Side-chain changes in a minibinder against a ParB/Sulfiredoxin domain-containing protein

The target was a ParB/Sulfiredoxin domain-containing protein from Bacillaceae, with this sequence: MKKTDDVIAEFKAATNEKCTTYDLGIIQIDPERIIALSLEEEDINDDRKMRILKEKVEEYGWTNEGPFGFALLQFPNGDLAVTGGGNHRAYLSKELKKQGKLEFVKANVFKVVYTDRLPKDTLKRLNQLESIIDSESVEDEELLNDLIKQRHDILSNISQ

The starting design was an 86-residue minibinder: SLEELLKKHEELADMKKEEIDIQELIEVAEKILEKLEKSKLSPAEFLYRYDFAVEKGRGISSPEQFERMKKIRMELARLVVRKSRQ

Structure prediction before any mutation:
């Protein structure tokens, strides 16, 4: 598999539109769509953690436990790349899918969206929100969470 | 290392409420935040785990400790947004 950093660099080099990401939460995904890992495949495909994971899956089957630890970046074409954690699950779920032992798994997915596709007034508001969120002037946690939610609502309404 | 700190934080956060060392949890989380700012690793997974730890710490942390926990949480949330723009 490719490295996630390389796929991101290729995507940025190929696109003329500005992008950002937002959190889709825990959703069902097709392991075949995972094209990249954040770690070297050789470092994770036969280590102790992989052996333990394989043993648990052999005994109990695939479980979707701790899906927030299985973090994937979704590109506009639907390709997925490991962005946070979950390299072992990504690798193994693809292997099991190829063997016909697994169809879908749950993971935390962050969707890449094109911000240039927003109406101009909405894009201006998004940029203002992001500036305020990143500033130290917001000291109230509830206000910060509300601002982040407003950002999410804008980005989730990008029709694609 | 960031991996060792993440494992340490998970161990601390998984302890029972009456056994959890809130001060050490905070100190490890602060170190994790510093390393995540410089890492290519997404902060979103740690933020999720940290929210669970903050909620578990509610009511057993001192007011000063809880304020530190909230400040760390706010910085993690900012970092998630900042990295999503990269």
């Amino acid at each position: 598999m490719k490295k996630t950093d390389d796929v991101i660099a290729e995507f940025k080099a190929a696109t003329n539109e500005k992008c950002t990401t937002y959190d889709l939460g825990i959703i069902q995904i097709d392991p075949e769509r995972i094209i990249a890992l954040s770690l070297e495949e050789e470092d994770i495909n036969d280590d102790r953690k992989m052996r333990i994971l394989k043993e648990k899956v052999e005994e109990y089957g695939w479980t979707n436990e701790g899906p927030f630890g299985f973090a994937l970046l979704q590109f506009p074409n639907g390709d997925l790349a490991v962005t946070g954690g979950g390299n072992h699950r990504a690798y193994l779920s693809k292997e099991l899918k190829k063997q016909g032992k697994l169809e879908f798994v749950k993971a935390n997915v962050f969707k890449v969206v094109y911000t240039d596709r927003l109406p101009k007034d909405t894009l201006k508001r998004l940029n203002q929100l992001e500036s305020i969120i990143d500033s130290e002037s917001v000291e109230d946690e509830e206000l910060l969470n509300d601002l982040i939610k407003q950002r999410h609502d804008i980005l989730s309404n990008i029709s694609q | 290392s960031l991996e060792e700190l993440l494992k340490k934080h998970e161990e601390l956060a998984d302890m029972k409420k009456e056994e959890i060392d809130i001060q050490e949890l905070i100190e490890v989380a602060e170190k994790i935040l510093e390393k995540l700012e410089k890492s290519k690793l997404s902060p979103a997974e740690f933020l999720y785990r940290y929210d669970f730890a903050v909620e578990k710490g509610r009511g057993i942390s001192s007011p000063e400790q809880f304020e530190r926990m909230k400040k760390i949480r706010m910085e993690l949330a900012r970092l998630v947004v900042r990295k999503s723009r990269q």

Nothing was measured at the bench; all structures and effects on binding were computed predictions.

Changing Glu45 to Asn in the binder was expected to leave affinity for the target about the same. The glutamate, in the third helix, had rested against target Phe68 and Gly69, whereas the shorter, neutral asparagine only grazed them. Neither the charge nor the close packing seemed essential here. The starting design remained the running best.

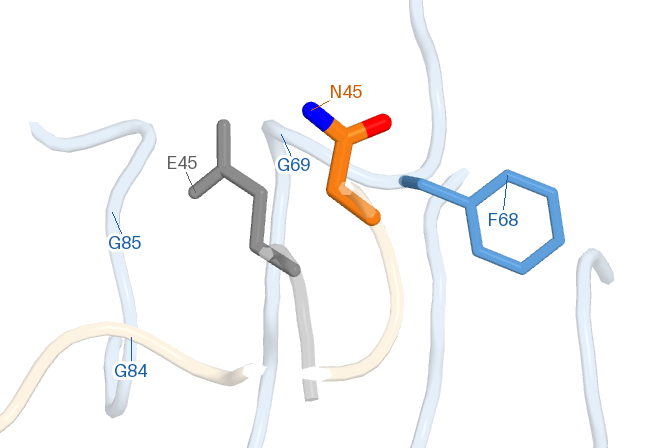
Binder Glu45 to Asn near target Phe68, Gly69, Gly84 and Gly85, with the old side chain gray, the new one orange and target residues blue. These views use one predicted model apiece and draw its polar contacts as dashes; some don't hold up in repeat predictions, and the text doesn't count them.

Carrying Asp51 to Asn, the binder was predicted to bind better than the running best. This third-helix change removed a negative charge while preserving size, but neither residue made a lasting contact with the target. Elsewhere, binder Ser84 gained a hydrogen bond to the backbone of target Thr21, and binder Arg73 lost its hydrogen bond to target Asn145. That exchange did not clearly explain the gain. The mutant became the running best, and Asn51 was carried forward.

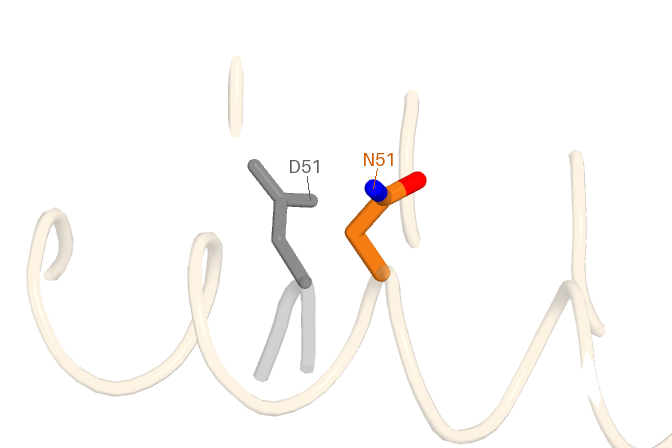
Binder Asp51 to Asn, with no target residue near enough to draw.

Ala44 to Pro gave a binder likely on par with the running best. Alanine had brushed target Asp23 and Asn108, while the proline ring lay against target Phe110. Proline is often tolerated near the start of a helix, as it was placed here. Binder Ser84, however, lost its newly gained hydrogen bond, perhaps offsetting the added packing. The change was not kept.

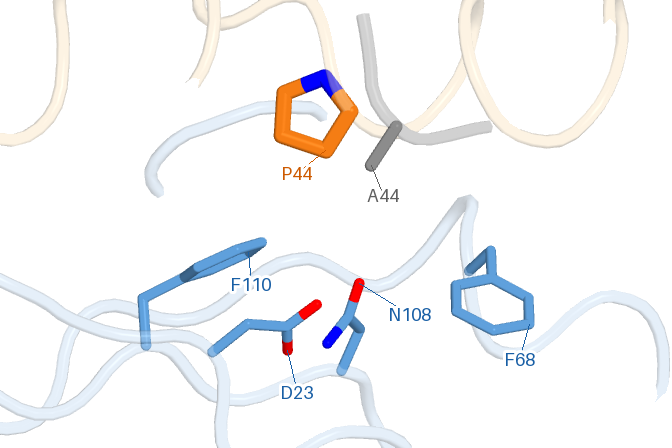
Binder Ala44 to Pro beside target Asp23, Phe68, Asn108 and Phe110.

Lys35 to Gln, in the binder's second helix, was expected to leave affinity essentially intact. Neither side chain engaged the target steadily. Binder Lys40 gained a salt bridge to target Asp5, while binder Ser42 lost its packing against target Phe110 and binder Ser84 its side-chain bond to target Thr21. These shifts may have balanced out, and Lys35 stayed.

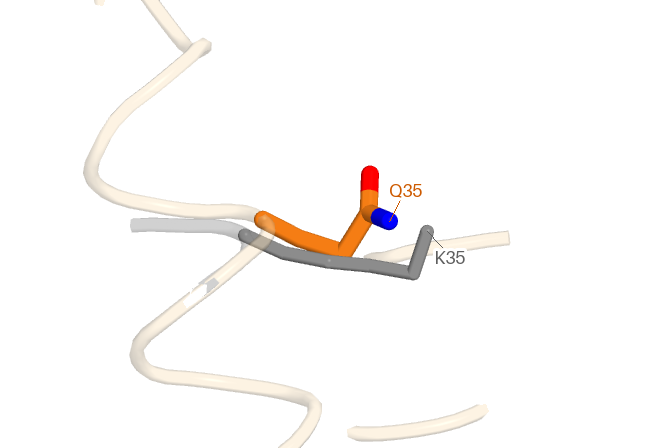
Binder Lys35 to Gln, with no target residue within drawing range.

With Glu67 changed to Lys, the binder was predicted to bind much like the running best. Although this position lay in the fourth helix, which supplied much of the interface, neither residue held a contact with the target. That probably explained why even a charge reversal mattered little. The change was set aside.

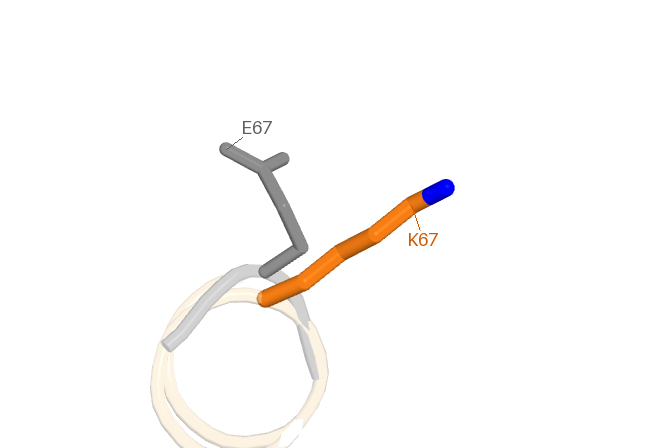
Binder Glu67 to Lys, with no target residue close enough to show.

Ser84 to Ala produced a binder likely comparable to the running best. Near the end of the fourth helix, the serine side chain had packed against target Thr21 and hydrogen-bonded to its backbone and to target Arg151. Alanine gave these up but preserved the bonds from its own backbone to target Thr20 and Thr21, suggesting that the hydroxyl was dispensable. Ser84 was retained.

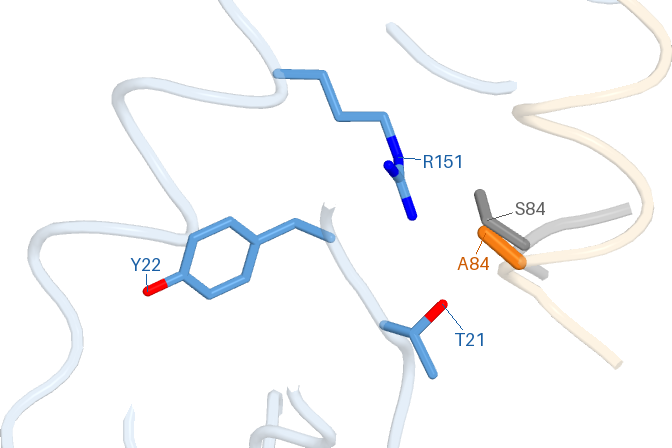
Binder Ser84 to Ala beside target Thr21, Tyr22 and Arg151.

Ser84 to Glu in the binder was expected to make little difference to affinity. Glutamate formed a salt bridge with target Arg151 but also approached the like charge of target Asp23, so attraction and repulsion may have cancelled. Binder Glu45 lost a hydrogen bond to the backbone of target Gly69. As with alanine, the main-chain pairing with target Thr21 survived, a plausible reason why both were tolerated. The running best was unchanged.

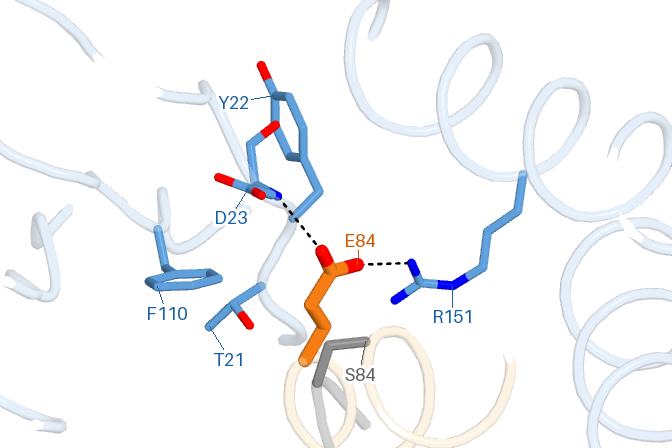
Binder Ser84 to Glu among target Thr21, Tyr22, Asp23, Phe110 and Arg151.

Carrying Leu47 to Gln, the binder was predicted to bind more strongly than the running best. Neither the hydrophobic leucine nor the polar glutamine, in the third helix, touched the target consistently. In the preceding loop, however, binder Lys40 gained a salt bridge to target Asp5, and binder Ser42 left target Phe110 to settle against target Gly84, with a hydrogen bond between their backbones. Binder Glu45 lost its bond to the backbone of target Gly69. The benefit may have come indirectly, from a better-seated loop. Gln47 joined Asn51 in the new running best.

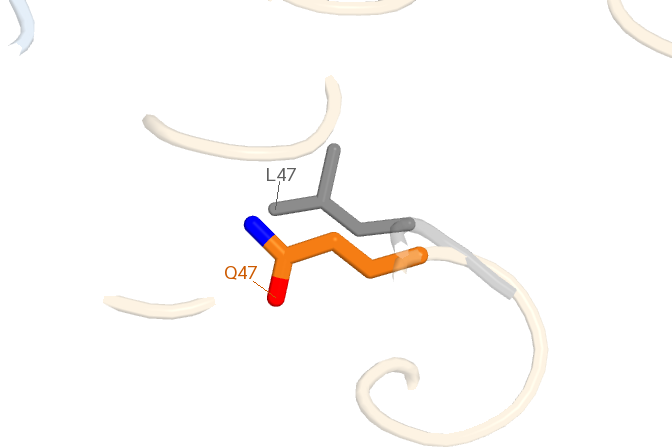
Binder Leu47 to Gln, with no target residue near enough to appear.

Met74 to Arg made what was likely a far poorer binder than the running best. From the fourth helix, methionine had fitted against target Glu139, Glu141 and Leu144. Arginine lost the Glu139 contact and formed no salt bridge despite its acidic neighbors, suggesting that this spot favored nonpolar packing over a charged group. Binder Ser42 also left target Gly84, although the backbone of binder Gln86 gained a hydrogen bond to target Lys12. Met74 stayed.

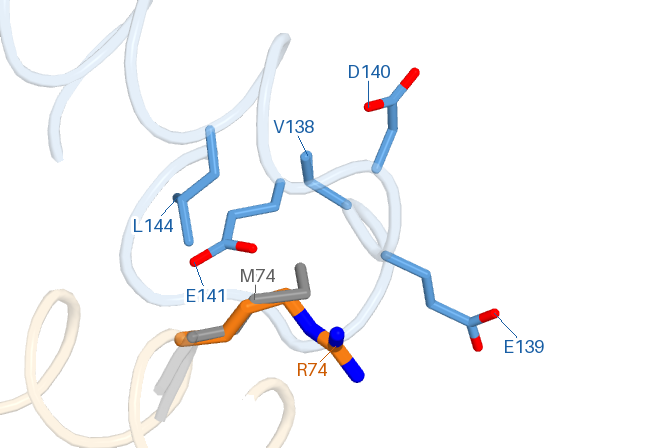
Binder Met74 to Arg beside target Val138, Glu139, Asp140, Glu141 and Leu144.

Lys70 to Gln, in the binder's fourth helix, was expected to lower affinity. Lysine had only skimmed target Glu141, whereas glutamine hydrogen-bonded to it. The new bond may have been worth less than a positive charge near this acidic stretch, since electrostatic attraction needs no close contact. Binder Ser42 also lost its packing against target Gly84. The change was dropped.

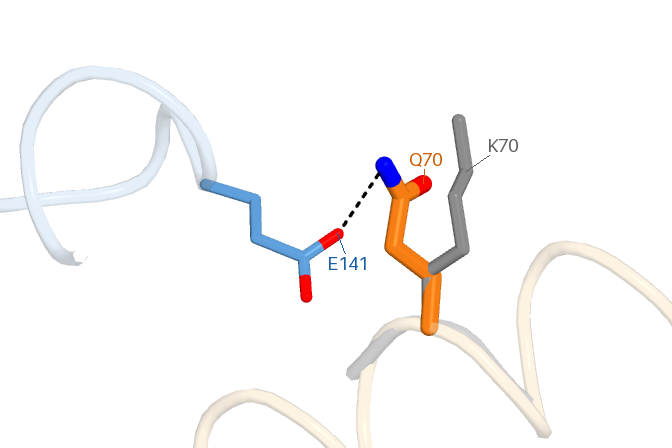
Binder Lys70 to Gln beside target Glu141.

With Val81 changed to Ile, the binder was predicted to bind worse than the running best. Both side chains reached from the fourth helix to nestle against target Ile133, Ile148 and Arg151, so the contacts alone did not explain the loss. Possibly valine already filled this largely hydrophobic site and the extra carbon crowded it. Val81 was retained.

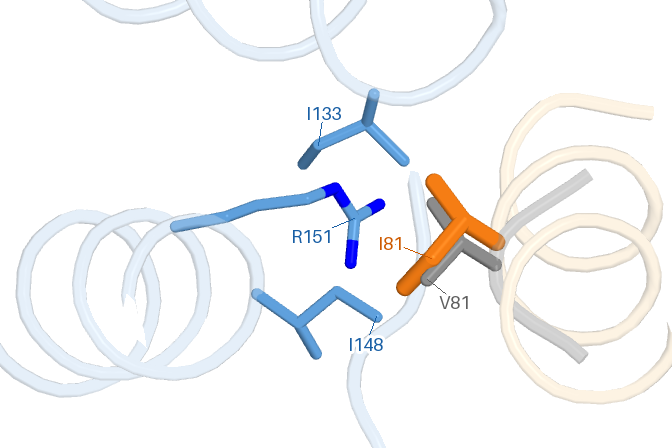
Binder Val81 to Ile among target Ile133, Ile148 and Arg151.

Pro43 to Ala yielded a binder likely weaker than the running best. Neither residue, at the start of the third helix, made a stable target contact, but the adjacent binder Ser42 lost both its packing and its backbone bond with target Gly84. Proline restricts backbone rotation and may have held that neighbor in position. The proline stayed.

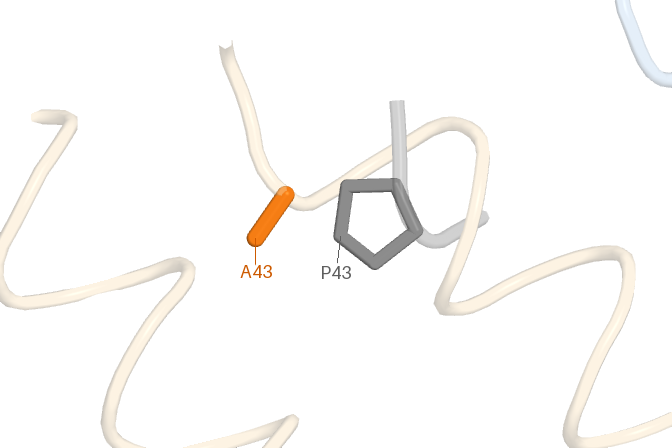
Binder Pro43 to Ala, with no target residue close enough to draw.

Glu45 to Asp in the binder was expected to reduce affinity. The shorter aspartate lost the packing against target Phe68, while still touching target Gly69 and gaining a hydrogen bond to its backbone. Binder Ala44 met target Phe110, and binder Ser42 parted from target Gly84. Shortening alone was an unlikely cause, because the similarly sized asparagine had been tolerated, albeit in the starting design. The repositioned charge or the disturbed loop may have mattered more. Glu45 was kept.

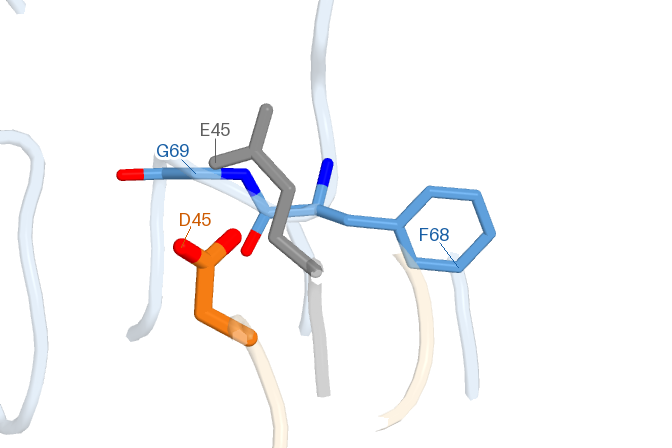
Binder Glu45 to Asp beside target Phe68 and Gly69.

Carrying Tyr48 to Ser, the binder was predicted to bind less well than the running best. Serine still touched target Phe68 and added a hydrogen bond to target Asn108, but probably could not replace the broad surface of an aromatic ring. In the same helix, binder Ala44 gained contact with target Phe110, and binder Glu45 with target Gly84 and Gly85. Meanwhile, binder Lys40 and Ser42 lost their hold on target Asp5 and Gly84, respectively. The mutant was discarded.

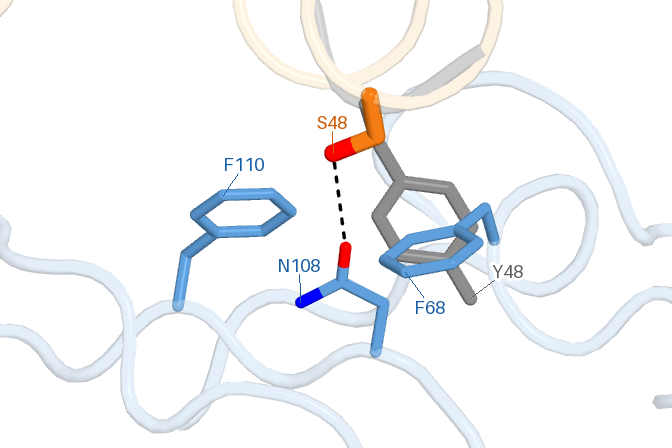
Binder Tyr48 to Ser near target Phe68, Asn108 and Phe110, with the old binder laid onto the new pose.

Arg85 to Asn left the binder likely level with the running best. At the end of the fourth helix, arginine had leaned on target Glu130 and formed a salt bridge with it. Asparagine instead hydrogen-bonded to target Thr20, apparently an adequate substitute. The change was not carried forward.

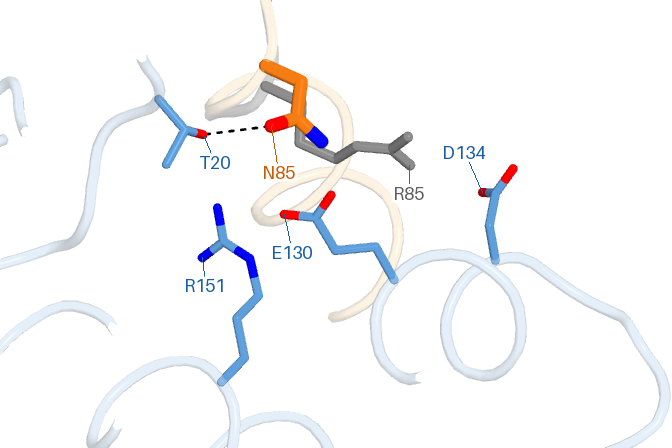
Binder Arg85 to Asn among target Thr20, Glu130, Asp134 and Arg151.

Arg78 to Tyr, in the binder's fourth helix, was expected to lower affinity sharply. Arginine had hydrogen-bonded to the backbone of target Ile133, Ser135 and Val138 while lying against target Ile133 and Leu144. Tyrosine cannot reproduce that spread of hydrogen-bond donors. The binder shifted, placing the ring against target Ile8, Lys12 and Leu73. Binder Val81 lost its packing with target Arg151, binder Arg82 its salt bridge to target Asp134, and binder Ser84 its backbone pairing with target Thr21. Arg78 thus appeared to anchor the helix, and it was retained.

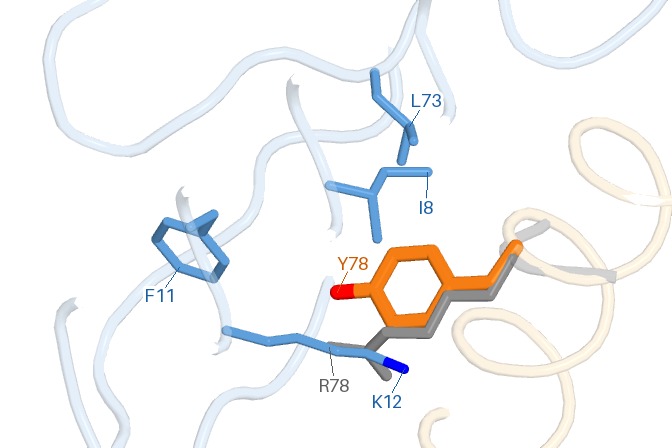
Binder Arg78 to Tyr near target Ile8, Phe11, Lys12 and Leu73, with the old binder laid onto the new pose.

The best design overall combined Asp51 to Asn with Leu47 to Gln. Its interface was modelled with confidence, and it was predicted to bind far better than the starting design.

Its sequence was: SLEELLKKHEELADMKKEEIDIQELIEVAEKILEKLEKSKLSPAEFQYRYNFAVEKGRGISSPEQFERMKKIRMELARLVVRKSRQ

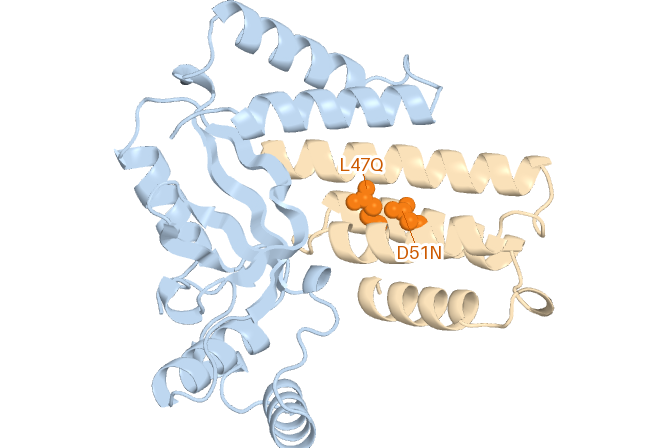
The whole final complex, with the target pale blue, the binder pale orange and the changed side chains, Gln47 and Asn51, as orange spheres.

Taken together, the predictions favored an interface built on the binder's fourth helix. It called for arginine at 78 to bond with the target backbone at Ile133, Ser135 and Val138, a flexible nonpolar methionine at 74 against target Leu144, and a compact valine at 81 against target Ile133 and Ile148. Positive charge suited the surrounding acids, with binder Lys70 near target Glu141. Binder Arg73 and Arg82 paired with target Glu141 and Asp134, though neither arginine was varied. Binder positions 84 and 85 were more forgiving, with 84 apparently relying on its backbone.

In the binder's third helix, the predictions favored aromatic Tyr48 against target Phe68, glutamate over aspartate at 45, and proline at 43, next to the loop that reached target Asp5 and Gly84. Neutral amides were preferred at binder positions 47 and 51, despite making no steady target contact. The changes to avoid were above all tyrosine at 78 and arginine at 74, followed by added bulk at 81, loss of the charge at 70 or the ring at 48, and changes that drew binder Ser42 away from target Gly84.